# Notes on a Minibinder Against an IrrE N-Terminal-Like Domain

The target is the IrrE N-terminal-like domain-containing protein from a Deltaproteobacteria bacterium. Both the structures and the binding outcomes described here were computed, not measured in a laboratory.

Target sequence: MQMRLKNRPRLKVTDQRYLLREFEITDHTFGLYTNSVEEETIFIITGIAEDRAWITLSHELTHFWQKQNCPNPQALVLVEGFAEWTVYKLAEHHGLERAMLSMRRNVAEPYHTGLHALLGLEQKLGVQGVVHLARTKAGLN

Starting minibinder: DFDEAPDKIFEVVKKILKALKDGDADELLDKAVELFENFIELLAKDNPGKSERFIFAFRRIRR

Co-folded model of the target and the binder:
């Protein structure tokens, strides 16, 4: 993708071994958003279940939105937490109760801490307040 | 027409995943980006209205 072509991300399917070699990810990683000055890429690994692929792709698309709309740098827990929280809200909208439970029970950091912090802040600030925080703050304090 | 972005996201994302096997998802990816931007803007509105509150009340899962 060229910068002059609306800065859309590229989507690549790869295997987990390639991502482990190139990006030092873990064996629980199903997708990865990367960016450079010239190219933003979303990777999805082969062989994952369709419902997991949906969550993974939606999470990575949120990172693309964050690149355009959020401070840089931001704390990793806020970056990953907001992407999880956004997918959680999408799952709520569609009544996907098993996906919501699975996301709440995911113990992987920083996703677990980030999601639960933003769900908690939502109770105080509302949904609008969480989005505003993500667009304006460098971290969760 | 109101709040259509969340409904269309599932459709487009599933089409993208299917199209990965066919090797061309670029136009669908552009649409998904647009829909996600619209969805997050919808979340950003002060919306105590029916759509969001109805969704929470109607679709809240048991814990």
């Amino acid at each position: 993708m060229q910068m002059r072509l609306k800065n859309r991300p590229r989507l690549k399917v790869t295997d987990q071994r390639y991502l482990l070699r190139e990006f030092e990810i873990t064996d629980h990683t199903f997708g990865l958003y990367t960016n450079s000055v010239e190219e933003e890429t979303i990777f999805i690994i082969t062989g994952i279940a369709e419902d997991r692929a949906w969550i993974t792709l939606s999470h990575e698309l949120t990172h693309f939105w964050q690149k355009q709309n959020c401070p840089n740098p931001q704390a990793l827990v806020l970056v990953e937490g907001f992407a999880e929280w956004t997918v959680y809200k999408l799952a709520e909208h569609h009544g996907l109760e098993r996906a919501m439970l699975s996301m709440r029970r995911n113990v992987a950091e920083p996703y677990h801490t980030g999601l639960h912090a933003l769900l908690g802040l939502e109770q105080k600030l509302g949904v609008q307040g969480v989005v505003h925080l993500a667009r304006t703050k460098a971290g969760l304090n | 027409d109101f709040d259509e972005a969340p409904d269309k996201i599932f459709e487009v994302v599933k089409k993208i995943l299917k199209a990965l096997k066919d090797g061309d998802a670029d136009e669908l990816l552009d649409k998904a980006v647009e829909l996600f931007e619209n969805f997050i803007e919808l979340l950003a509105k002060d919306n105590p209205g029916k759509s969001e509150r109805f969704i929470f009340a109607f679709r809240r899962i048991r814990r």

## 1. P6→A and D7→S

The first variant carried two mutations near the start of the binder's helix 1, P6→A and D7→S. Predicted binding was reduced, so the working design remained the starting sequence. In that design, P6 lay against the target's H93 and made a backbone hydrogen bond to H94, while D7 hydrogen-bonded to H93. The variant could not be placed reliably, so its new contacts are unknown. One possible reason is that serine, which carries no charge, was a weaker partner than aspartate for a histidine. The two mutations came together, and their effects cannot be separated here.

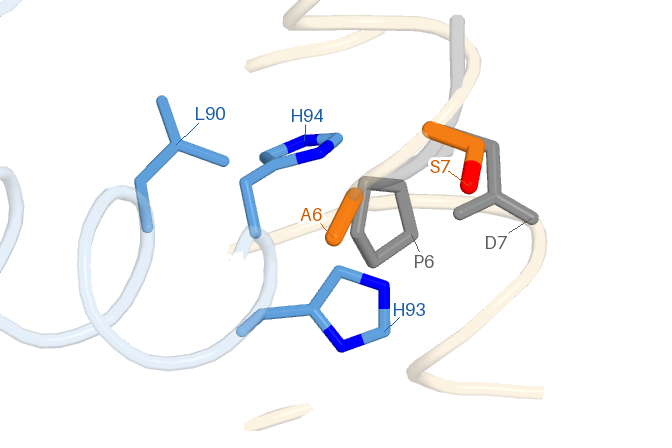
Close-up of P6→A and D7→S with the target's L90, H93 and H94; the old side chains are gray, the new ones orange and the target's residues blue. Throughout, dashed lines are the polar contacts of just the one model drawn; the description keeps to bonds found in a majority of the models.

## 2. F10→A and E37→D

Next came F10→A in helix 1 and E37→D in helix 2. Predicted binding was greatly reduced, and neither mutation was kept. F10 had rested against the target's W54, H94 and L96, and E37 against the target's W65. No trustworthy placement was obtained for the variant. Alanine is far smaller than phenylalanine and has no aromatic ring, so it probably could not fill the same space. E37→D kept the negative charge on a shorter side chain, and its share of the loss remained unknown.

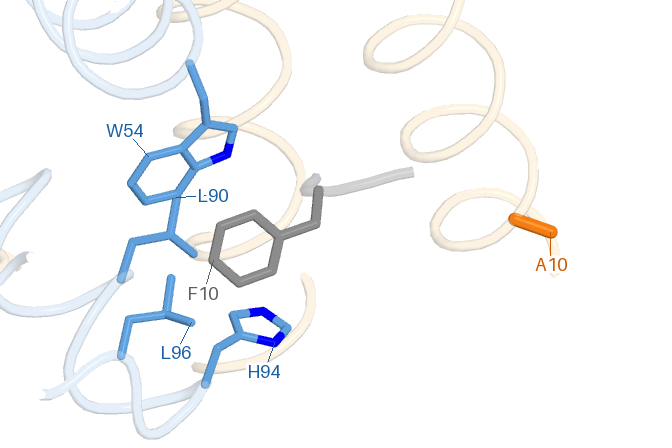
Close-up of F10→A, with the variant laid onto the earlier design's pose, and the target's W54, L90, H94 and L96.

## 3. F56→M

This variant had a single mutation, F56→M, in the loop region that follows helix 2. Predicted binding was reduced, and F56 stayed in the working design. The contacts do not explain this result: F56 had no lasting contact with the target, and the variant's own pose was too uncertain to interpret. Methionine is hydrophobic but not aromatic. Whether the missing ring mattered within the binder itself could not be told from the interface.

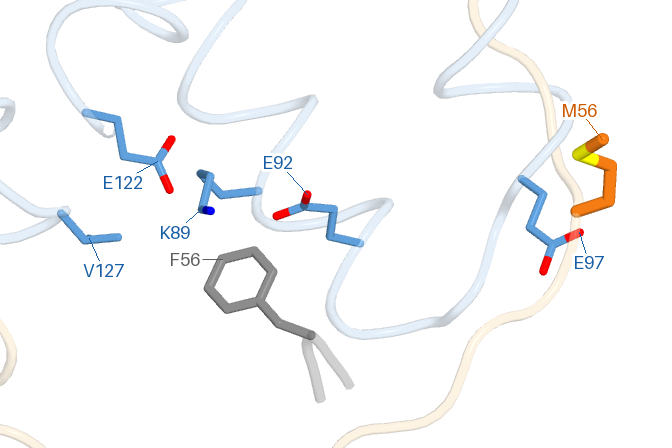
Close-up of F56→M, with the variant laid onto the earlier design's pose, and the target's K89, E92, E97, E122 and V127.

## 4. F36→S and I40→W

Two helix 2 positions changed together, F36→S and I40→W. The result was greatly reduced predicted binding, and the working design was left as it was. F36 had packed against the target's S58 and L61, and I40 against W65, F82 and T86. The model gave no dependable view of the replacements. The pair swapped a large hydrophobic side chain for a small polar one and, one helical turn along, a medium side chain for a very bulky one. Either change could plausibly have disturbed a closely packed surface, but the variant does not show which one did.

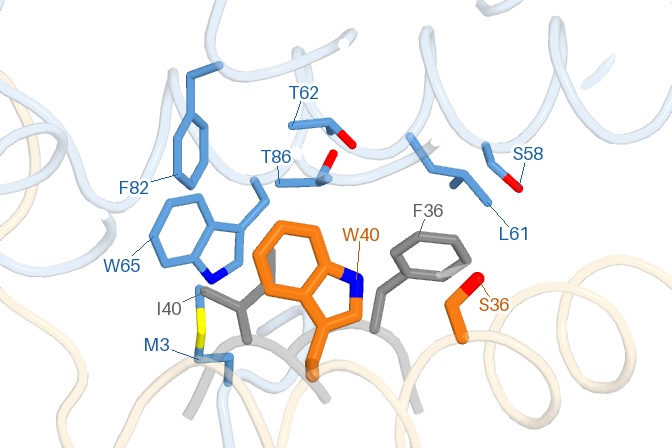
Close-up of F36→S and I40→W with the target's M3, S58, L61, T62, W65, F82 and T86.

## 5. F36→L and I61→L

Position 36 changed again, this time as F36→L, alongside I61→L in the loop near the binder's end. Predicted binding was reduced, though less severely than with the previous pair, and both original residues stayed. F36 still faced the target's S58 and L61 in the working design, whereas I61 had no steady contact. The variant's pose was again unreliable. Leucine is hydrophobic but smaller than phenylalanine and not aromatic, so it may have covered this patch less well. The accompanying change at position 61 keeps that reading tentative.

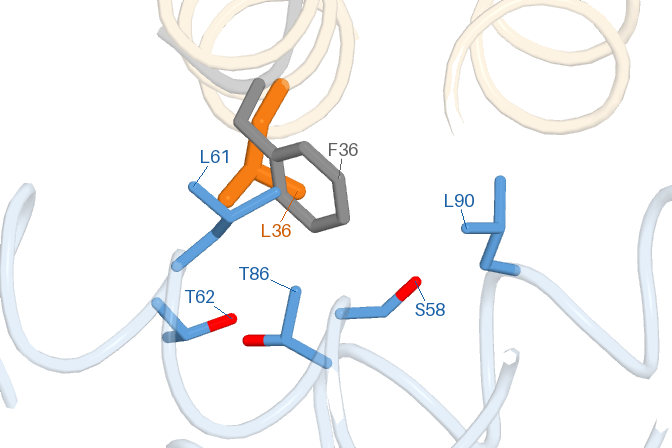
Close-up of F36→L with the target's S58, L61, T62, T86 and L90.

## 6. V13→Y and E34→D

Here V13→Y in the middle of helix 1 was combined with E34→D in helix 2. Predicted binding was greatly improved, and both mutations entered the working design. V13 had packed against the target's W54 and L57. Y13 kept those neighbors, reached L61 as well, and formed a hydrogen bond with S58. E34 had made no steady contact, while D34 formed a salt bridge with the target's R8. Nearby, L17 gave up W54 and L57 but gained E50, I16 lost L57, and F36 gained T62.

Tyrosine probably suited this spot because it offers both an aromatic ring for the hydrophobic neighbors and a hydroxyl for the serine. Since D34 also gained a contact, the improvement cannot be credited to Y13 alone.

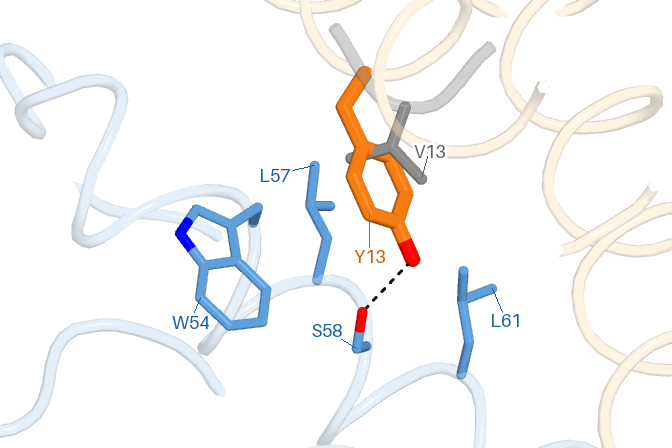
Close-up of V13→Y with the target's W54, L57, S58 and L61.

## 7. F39→D

The only mutation in this variant was F39→D, on the target-facing side of helix 2. Predicted binding was greatly reduced, so F39 was retained. Its ring had packed against the target's K89 and L90. The variant could not be positioned with confidence, and whether D39 ever met K89 is unknown. An aspartate might look attractive beside a lysine, but any gain from opposite charges evidently did not make up for the change. The likely cost was the loss of a large hydrophobic surface next to L90.

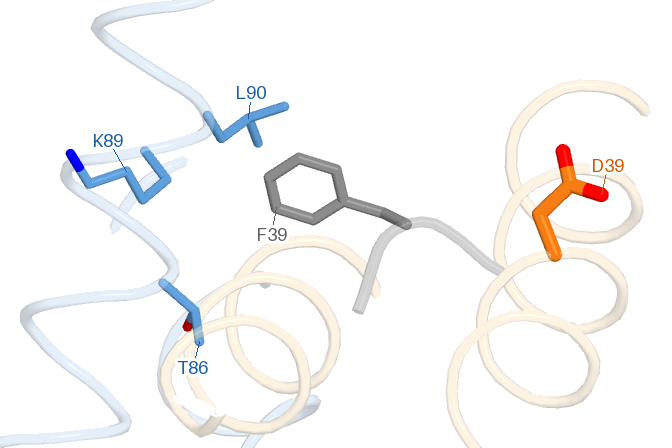
Close-up of F39→D, with the variant laid onto the earlier design's pose, and the target's T86, K89 and L90.

## 8. D26→Q and G49→R

This variant joined D26→Q, near the start of helix 2, with G49→R in the loop beyond that helix. Predicted binding was improved, and both mutations were carried forward. In the working design, D26 had only grazed the target's L11. Q26 hydrogen-bonded through its side chain to the backbone of P9 and L11, and also packed against R10. R49, like G49 before it, had no steady contact with the target.

The binder also shifted as a whole: D34 gained a salt bridge with the target's K6, and L29 moved away from R10. Glutamine's uncharged amide was probably well suited to the polar backbone of this strand. The contacts point to Q26, but R49 was not tested separately.

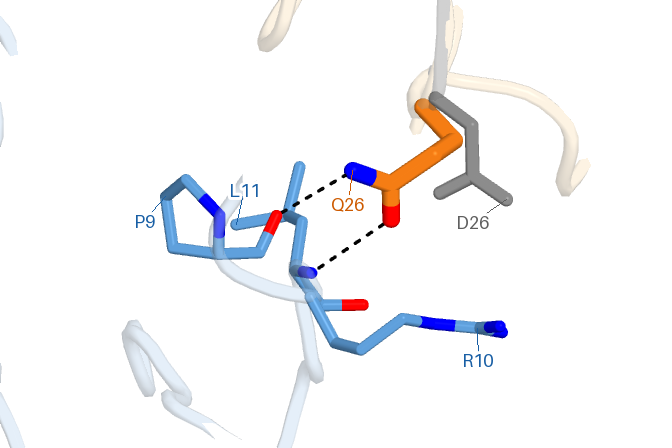
Close-up of D26→Q with the target's P9, R10 and L11.

## 9. Y13→I and L43→M

Position 13 was revisited with Y13→I, together with L43→M in helix 2. Predicted binding was reduced, and Y13 and L43 both stayed. I13 still packed against the target's W54 and L57, but the contact with L61 and the hydrogen bond to S58 were gone. M43 kept the same neighbors as L43: W85, K89 and V127.

The pose moved too. F10 lost L90, K14 lost E50 and V33 lost L61, while F39 gained T86. Isoleucine has no hydroxyl group and so could not replace the tyrosine's hydrogen bond, which is a likely part of the loss. The unchanged contacts at position 43 make M43 a less obvious cause, without clearing it.

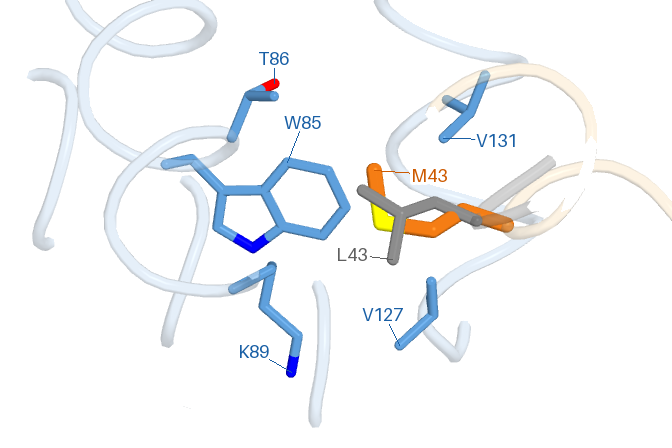
Close-up of L43→M with the target's W85, T86, K89, V127 and V131.

## 10. F2→L

A lone mutation, F2→L, was made at the very start of helix 1. Predicted binding was improved, and L2 joined the working design. F2 had made no lasting contact with the target, whereas L2 packed against H93. The whole pose shifted slightly as well, so this new contact may not be the entire explanation. Leucine is smaller than phenylalanine yet still hydrophobic, which may have let it settle beside the histidine. Because nothing else was mutated, the predicted gain belongs to this substitution.

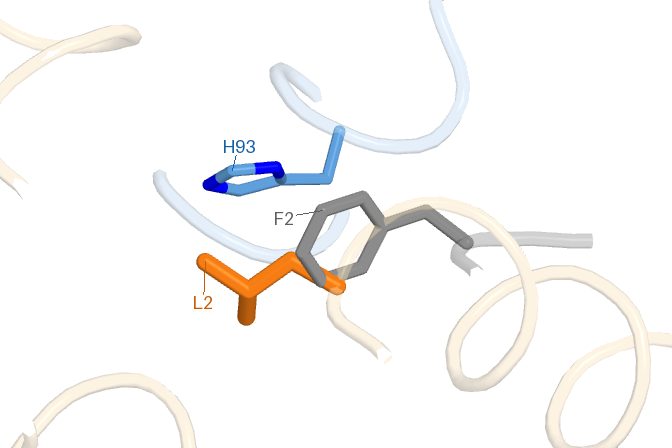
Close-up of F2→L, with the old binder laid onto the new pose, and the target's H93.

## 11. F10→S and S51→L

F10 was changed a second time, now as F10→S, with S51→L in the loop after helix 2. Predicted binding was greatly reduced, and the working design kept F10 and S51. By this stage, F10 packed against the target's W54, L90, H94 and L96. S10 only brushed W54 and H94 and lost the other two. Position 51 had no steady contact before or after its change. Serine is small and polar, so it probably left this largely hydrophobic pocket poorly filled. The earlier alanine variant, which also removed the ring, fits the same explanation.

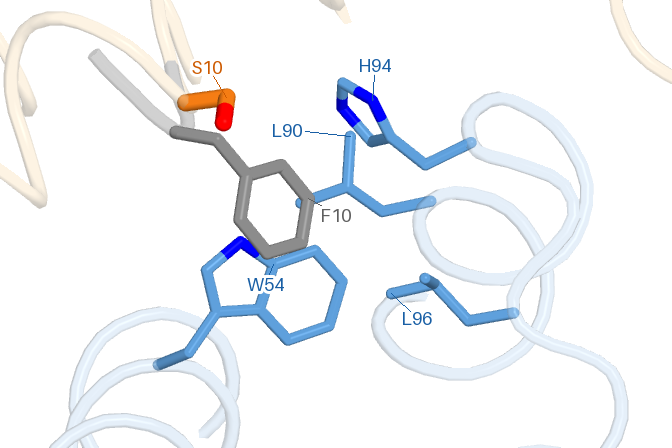
Close-up of F10→S with the target's W54, L90, H94 and L96.

## 12. A25→M and K45→V

The next pair was A25→M at the start of helix 2 and K45→V just beyond that helix. Predicted binding was greatly reduced, and neither mutation was adopted. M25 packed against the target's L11, which A25 had merely skimmed. K45 had lightly touched Q128, a contact that V45 lost.

The surrounding changes were more telling. With the pose shifted, Q26 lost its packing on R10 and its hydrogen bond to the backbone of L11, V33 lost L61, and L29 regained R10. The bulk of methionine may have pushed this end of the helix out of place, so that one new hydrophobic contact came at the expense of others. V45 remains a possible contributor.

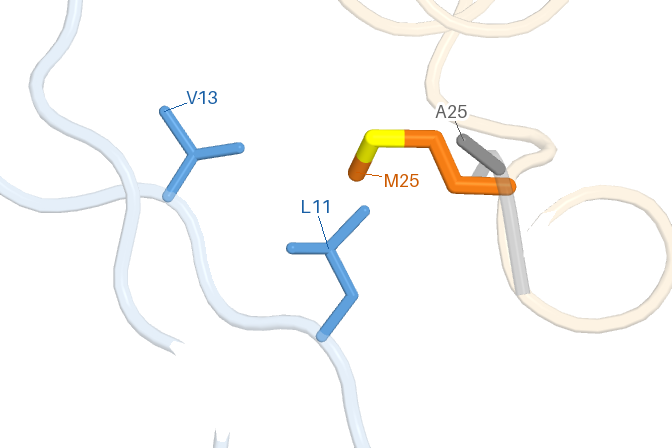
Close-up of A25→M with the target's L11 and V13.

## 13. P6→A and D30→N

P6→A returned, this time paired with D30→N in helix 2 rather than with a change at D7. Predicted binding was improved, and both mutations became part of the working design. P6 had packed against the target's L90, H93 and H94; A6 kept the two histidines but lost L90. N30 stayed against R8, as D30 had, though without a negative charge. In the shifted pose, D3 gained a hydrogen bond to H93, and V33 lost L61.

A small residue at position 6 may have let the start of helix 1 sit better against the histidines. That does not isolate A6 as the cause, since N30 arrived with it. The earlier P6→A variant fared worse in a different working design and with D7 replaced, so the surroundings evidently mattered.

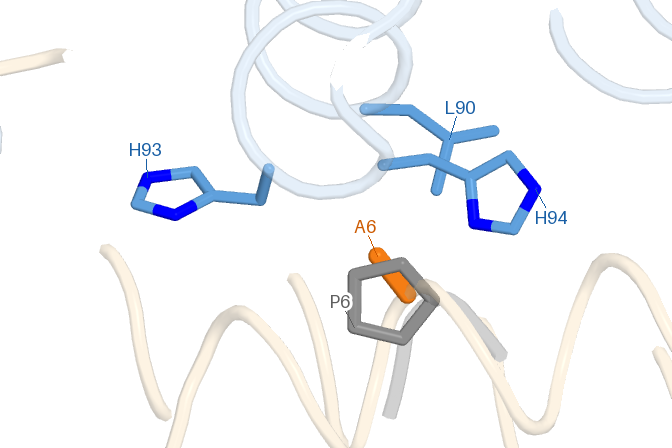
Close-up of P6→A with the target's L90, H93 and H94.

## 14. I16→N and F54→H

This variant combined I16→N in helix 1 with F54→H in the loop region. Predicted binding was reduced, and both original residues were kept. I16 had only just reached the target's L57, and N16 did not reach it at all. Neither F54 nor H54 made steady contact.

Larger differences appeared elsewhere as the pose moved: Y13 lost L61, L17 lost A53 and N30 lost R8, while L29 gained L61. Asparagine is polar, so it was probably a poor replacement for isoleucine near a leucine. How much H54 contributed is unclear.

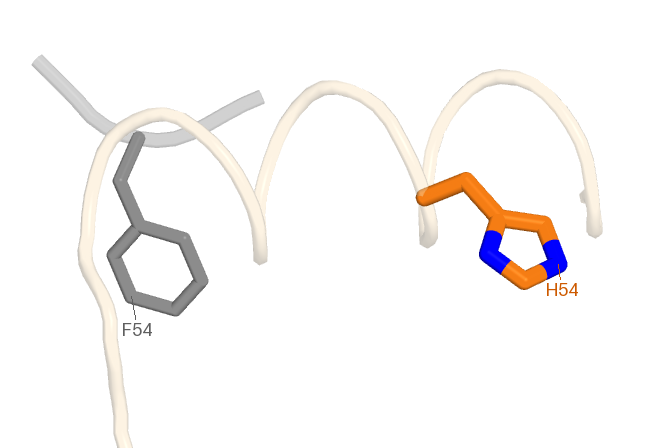
Close-up of F54→H, with the old binder laid onto the new pose; no target residue is near enough to be drawn.

## 15. A6→Y and A25→L

Two alanines were enlarged here, A6→Y in helix 1 and A25→L in helix 2. Predicted binding was greatly reduced, and the working design kept both alanines. A6 had packed against the target's H93 and H94, and A25 had barely reached L11. The variant's pose was not reliable enough to show where the larger side chains went. Both are much bulkier than alanine, so crowding at one or both sites is a reasonable inference. Position 25 had also fared badly with methionine, but in each case a second mutation was present.

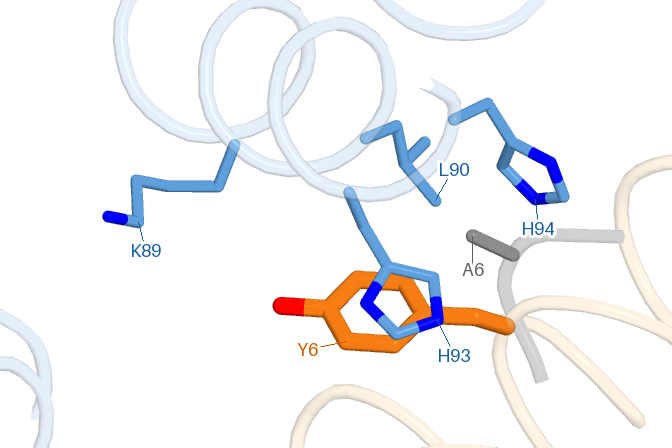
Close-up of A6→Y with the target's K89, L90, H93 and H94.

## 16. F58→D and R59→L

Neighboring loop residues near the binder's end were replaced, F58→D and R59→L. Predicted binding was essentially unchanged, and the working design was not updated. None of the four side chains, old or new, held a steady contact with the target. That agrees with the flat result, even though the pair altered both charge and hydrophobicity. It does not prove that each mutation was neutral alone, because opposing effects could have cancelled.

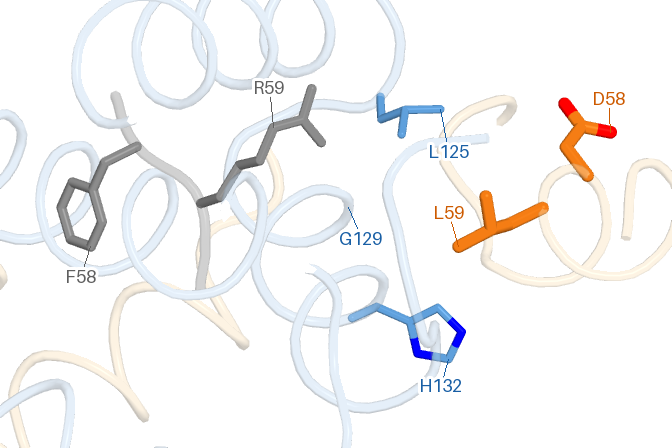
Close-up of F58→D and R59→L, with the old binder laid onto the new pose, and the target's L125, G129 and H132.

## 17. F39→K

F39 was tested again with the opposite charge, as the single mutation F39→K. Predicted binding was greatly reduced, and F39 stayed once more. It had been packing against the target's K89, L90 and H93. The lysine variant had no dependable pose, so its contacts cannot be described. A positive charge near K89 may have been unfavorable, but aspartate had failed here as well. The explanation that fits both is the loss of a large, uncharged aromatic side chain.

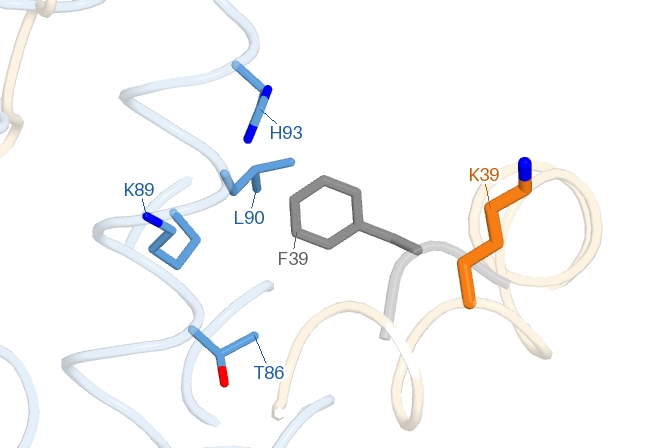
Close-up of F39→K, with the variant laid onto the earlier design's pose, and the target's T86, K89, L90 and H93.

## 18. I55→M and F56→L

Two adjacent loop residues changed in this variant, I55→M and F56→L. Predicted binding was about the same, and neither mutation was carried forward. Position 55 made no steady contact in either form. F56 had lightly touched the target's E97, and L56 did not. The pose shifted somewhat, without a clear effect on the prediction. All the residues involved are hydrophobic, which may be why the exchange was tolerated. F56→M had lowered predicted binding in the starting design, and the contacts do not explain the difference.

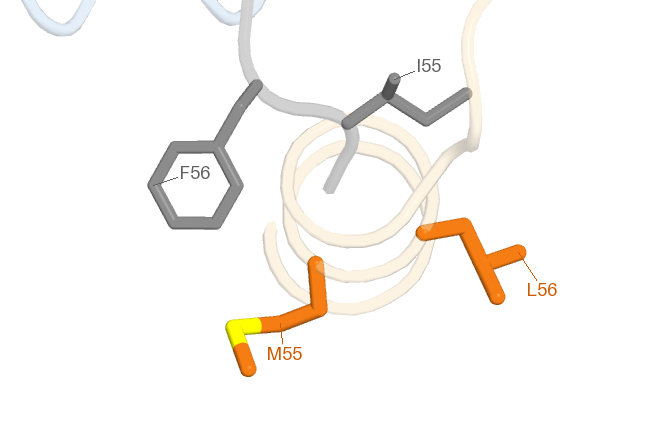
Close-up of I55→M and F56→L, with the old binder laid onto the new pose; no target residue is near enough to be drawn.

## 19. A44→Y and I61→T

The last variant paired A44→Y near the end of helix 2 with I61→T in the loop. Predicted binding was unchanged to within a small margin, and the working design stayed as it was. A44 had packed against the target's V131. Y44 kept that contact and added Q128, H132 and R135, with a side-chain hydrogen bond to H132 and a backbone hydrogen bond to Q128. Position 61 touched nothing steadily in either form.

On the contacts alone, a gain might have been expected, and they do not explain why none appeared. A richer set of contacts is therefore no guarantee of better predicted binding.

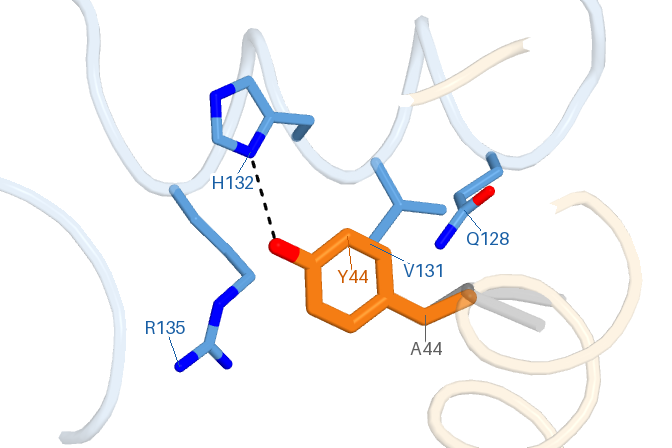
Close-up of A44→Y with the target's Q128, V131, H132 and R135.

## The final design

The best design overall was the one reached with P6→A and D30→N. Relative to the start it carried F2→L, P6→A, V13→Y, D26→Q, D30→N, E34→D and G49→R, and its predicted binding was greatly improved.

Final sequence: DLDEAADKIFEVYKKILKALKDGDAQELLNKAVDLFENFIELLAKDNPRKSERFIFAFRRIRR

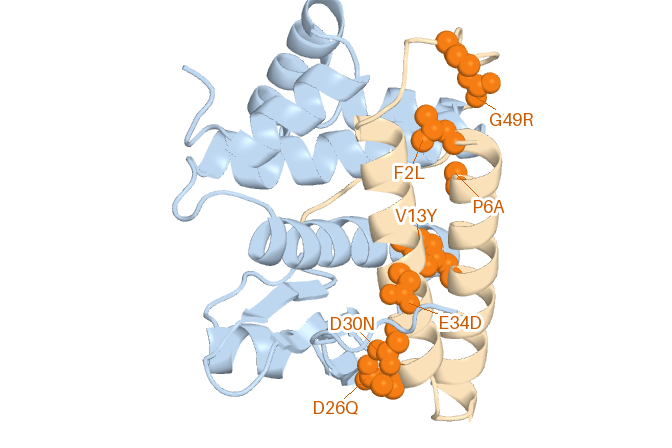
The whole final complex, with the target in pale blue, the binder in pale orange and the side chains that differ from the start as orange spheres.

## What this target wants from a binder

The predictions favored a broad hydrophobic face built from both helices. F39 gave the clearest lesson: beside the target's K89, L90 and H93, both aspartate and lysine were predicted to be much worse, each as a single mutation. F10 belonged with it, against W54, L90, H94 and L96, since neither alanine nor serine was an adequate substitute, although each came with a second change. F36, near S58, L61 and T62, also seemed best left aromatic, with the same caution about paired mutations.

At position 13, the predictions favored a side chain that is both aromatic and able to hydrogen-bond. Tyrosine met W54, L57 and L61 while bonding to S58, and the variant that replaced it with isoleucine did worse. Position 16 probably should stay hydrophobic.

Polar groups appeared most useful at the edges. Q26 suited the exposed backbone of P9 and L11, and D34 placed a negative charge near R8. N30 packed against R8 without needing a charge. Near H93 and H94, the start of helix 1 favored modest side chains, L2 and A6, with D3 and D7 as hydrogen-bonding partners. Enlarging A6 or A25 is best avoided, though those losses came from paired mutations.

Changes in the loop after helix 2 often mattered little, but F56→M showed that a position away from the interface is not automatically free to change. The safest course the predictions support is to keep the large hydrophobic residues at the center, match polar groups to polar partners around them, and avoid adding bulk where the helices already sit close to the target.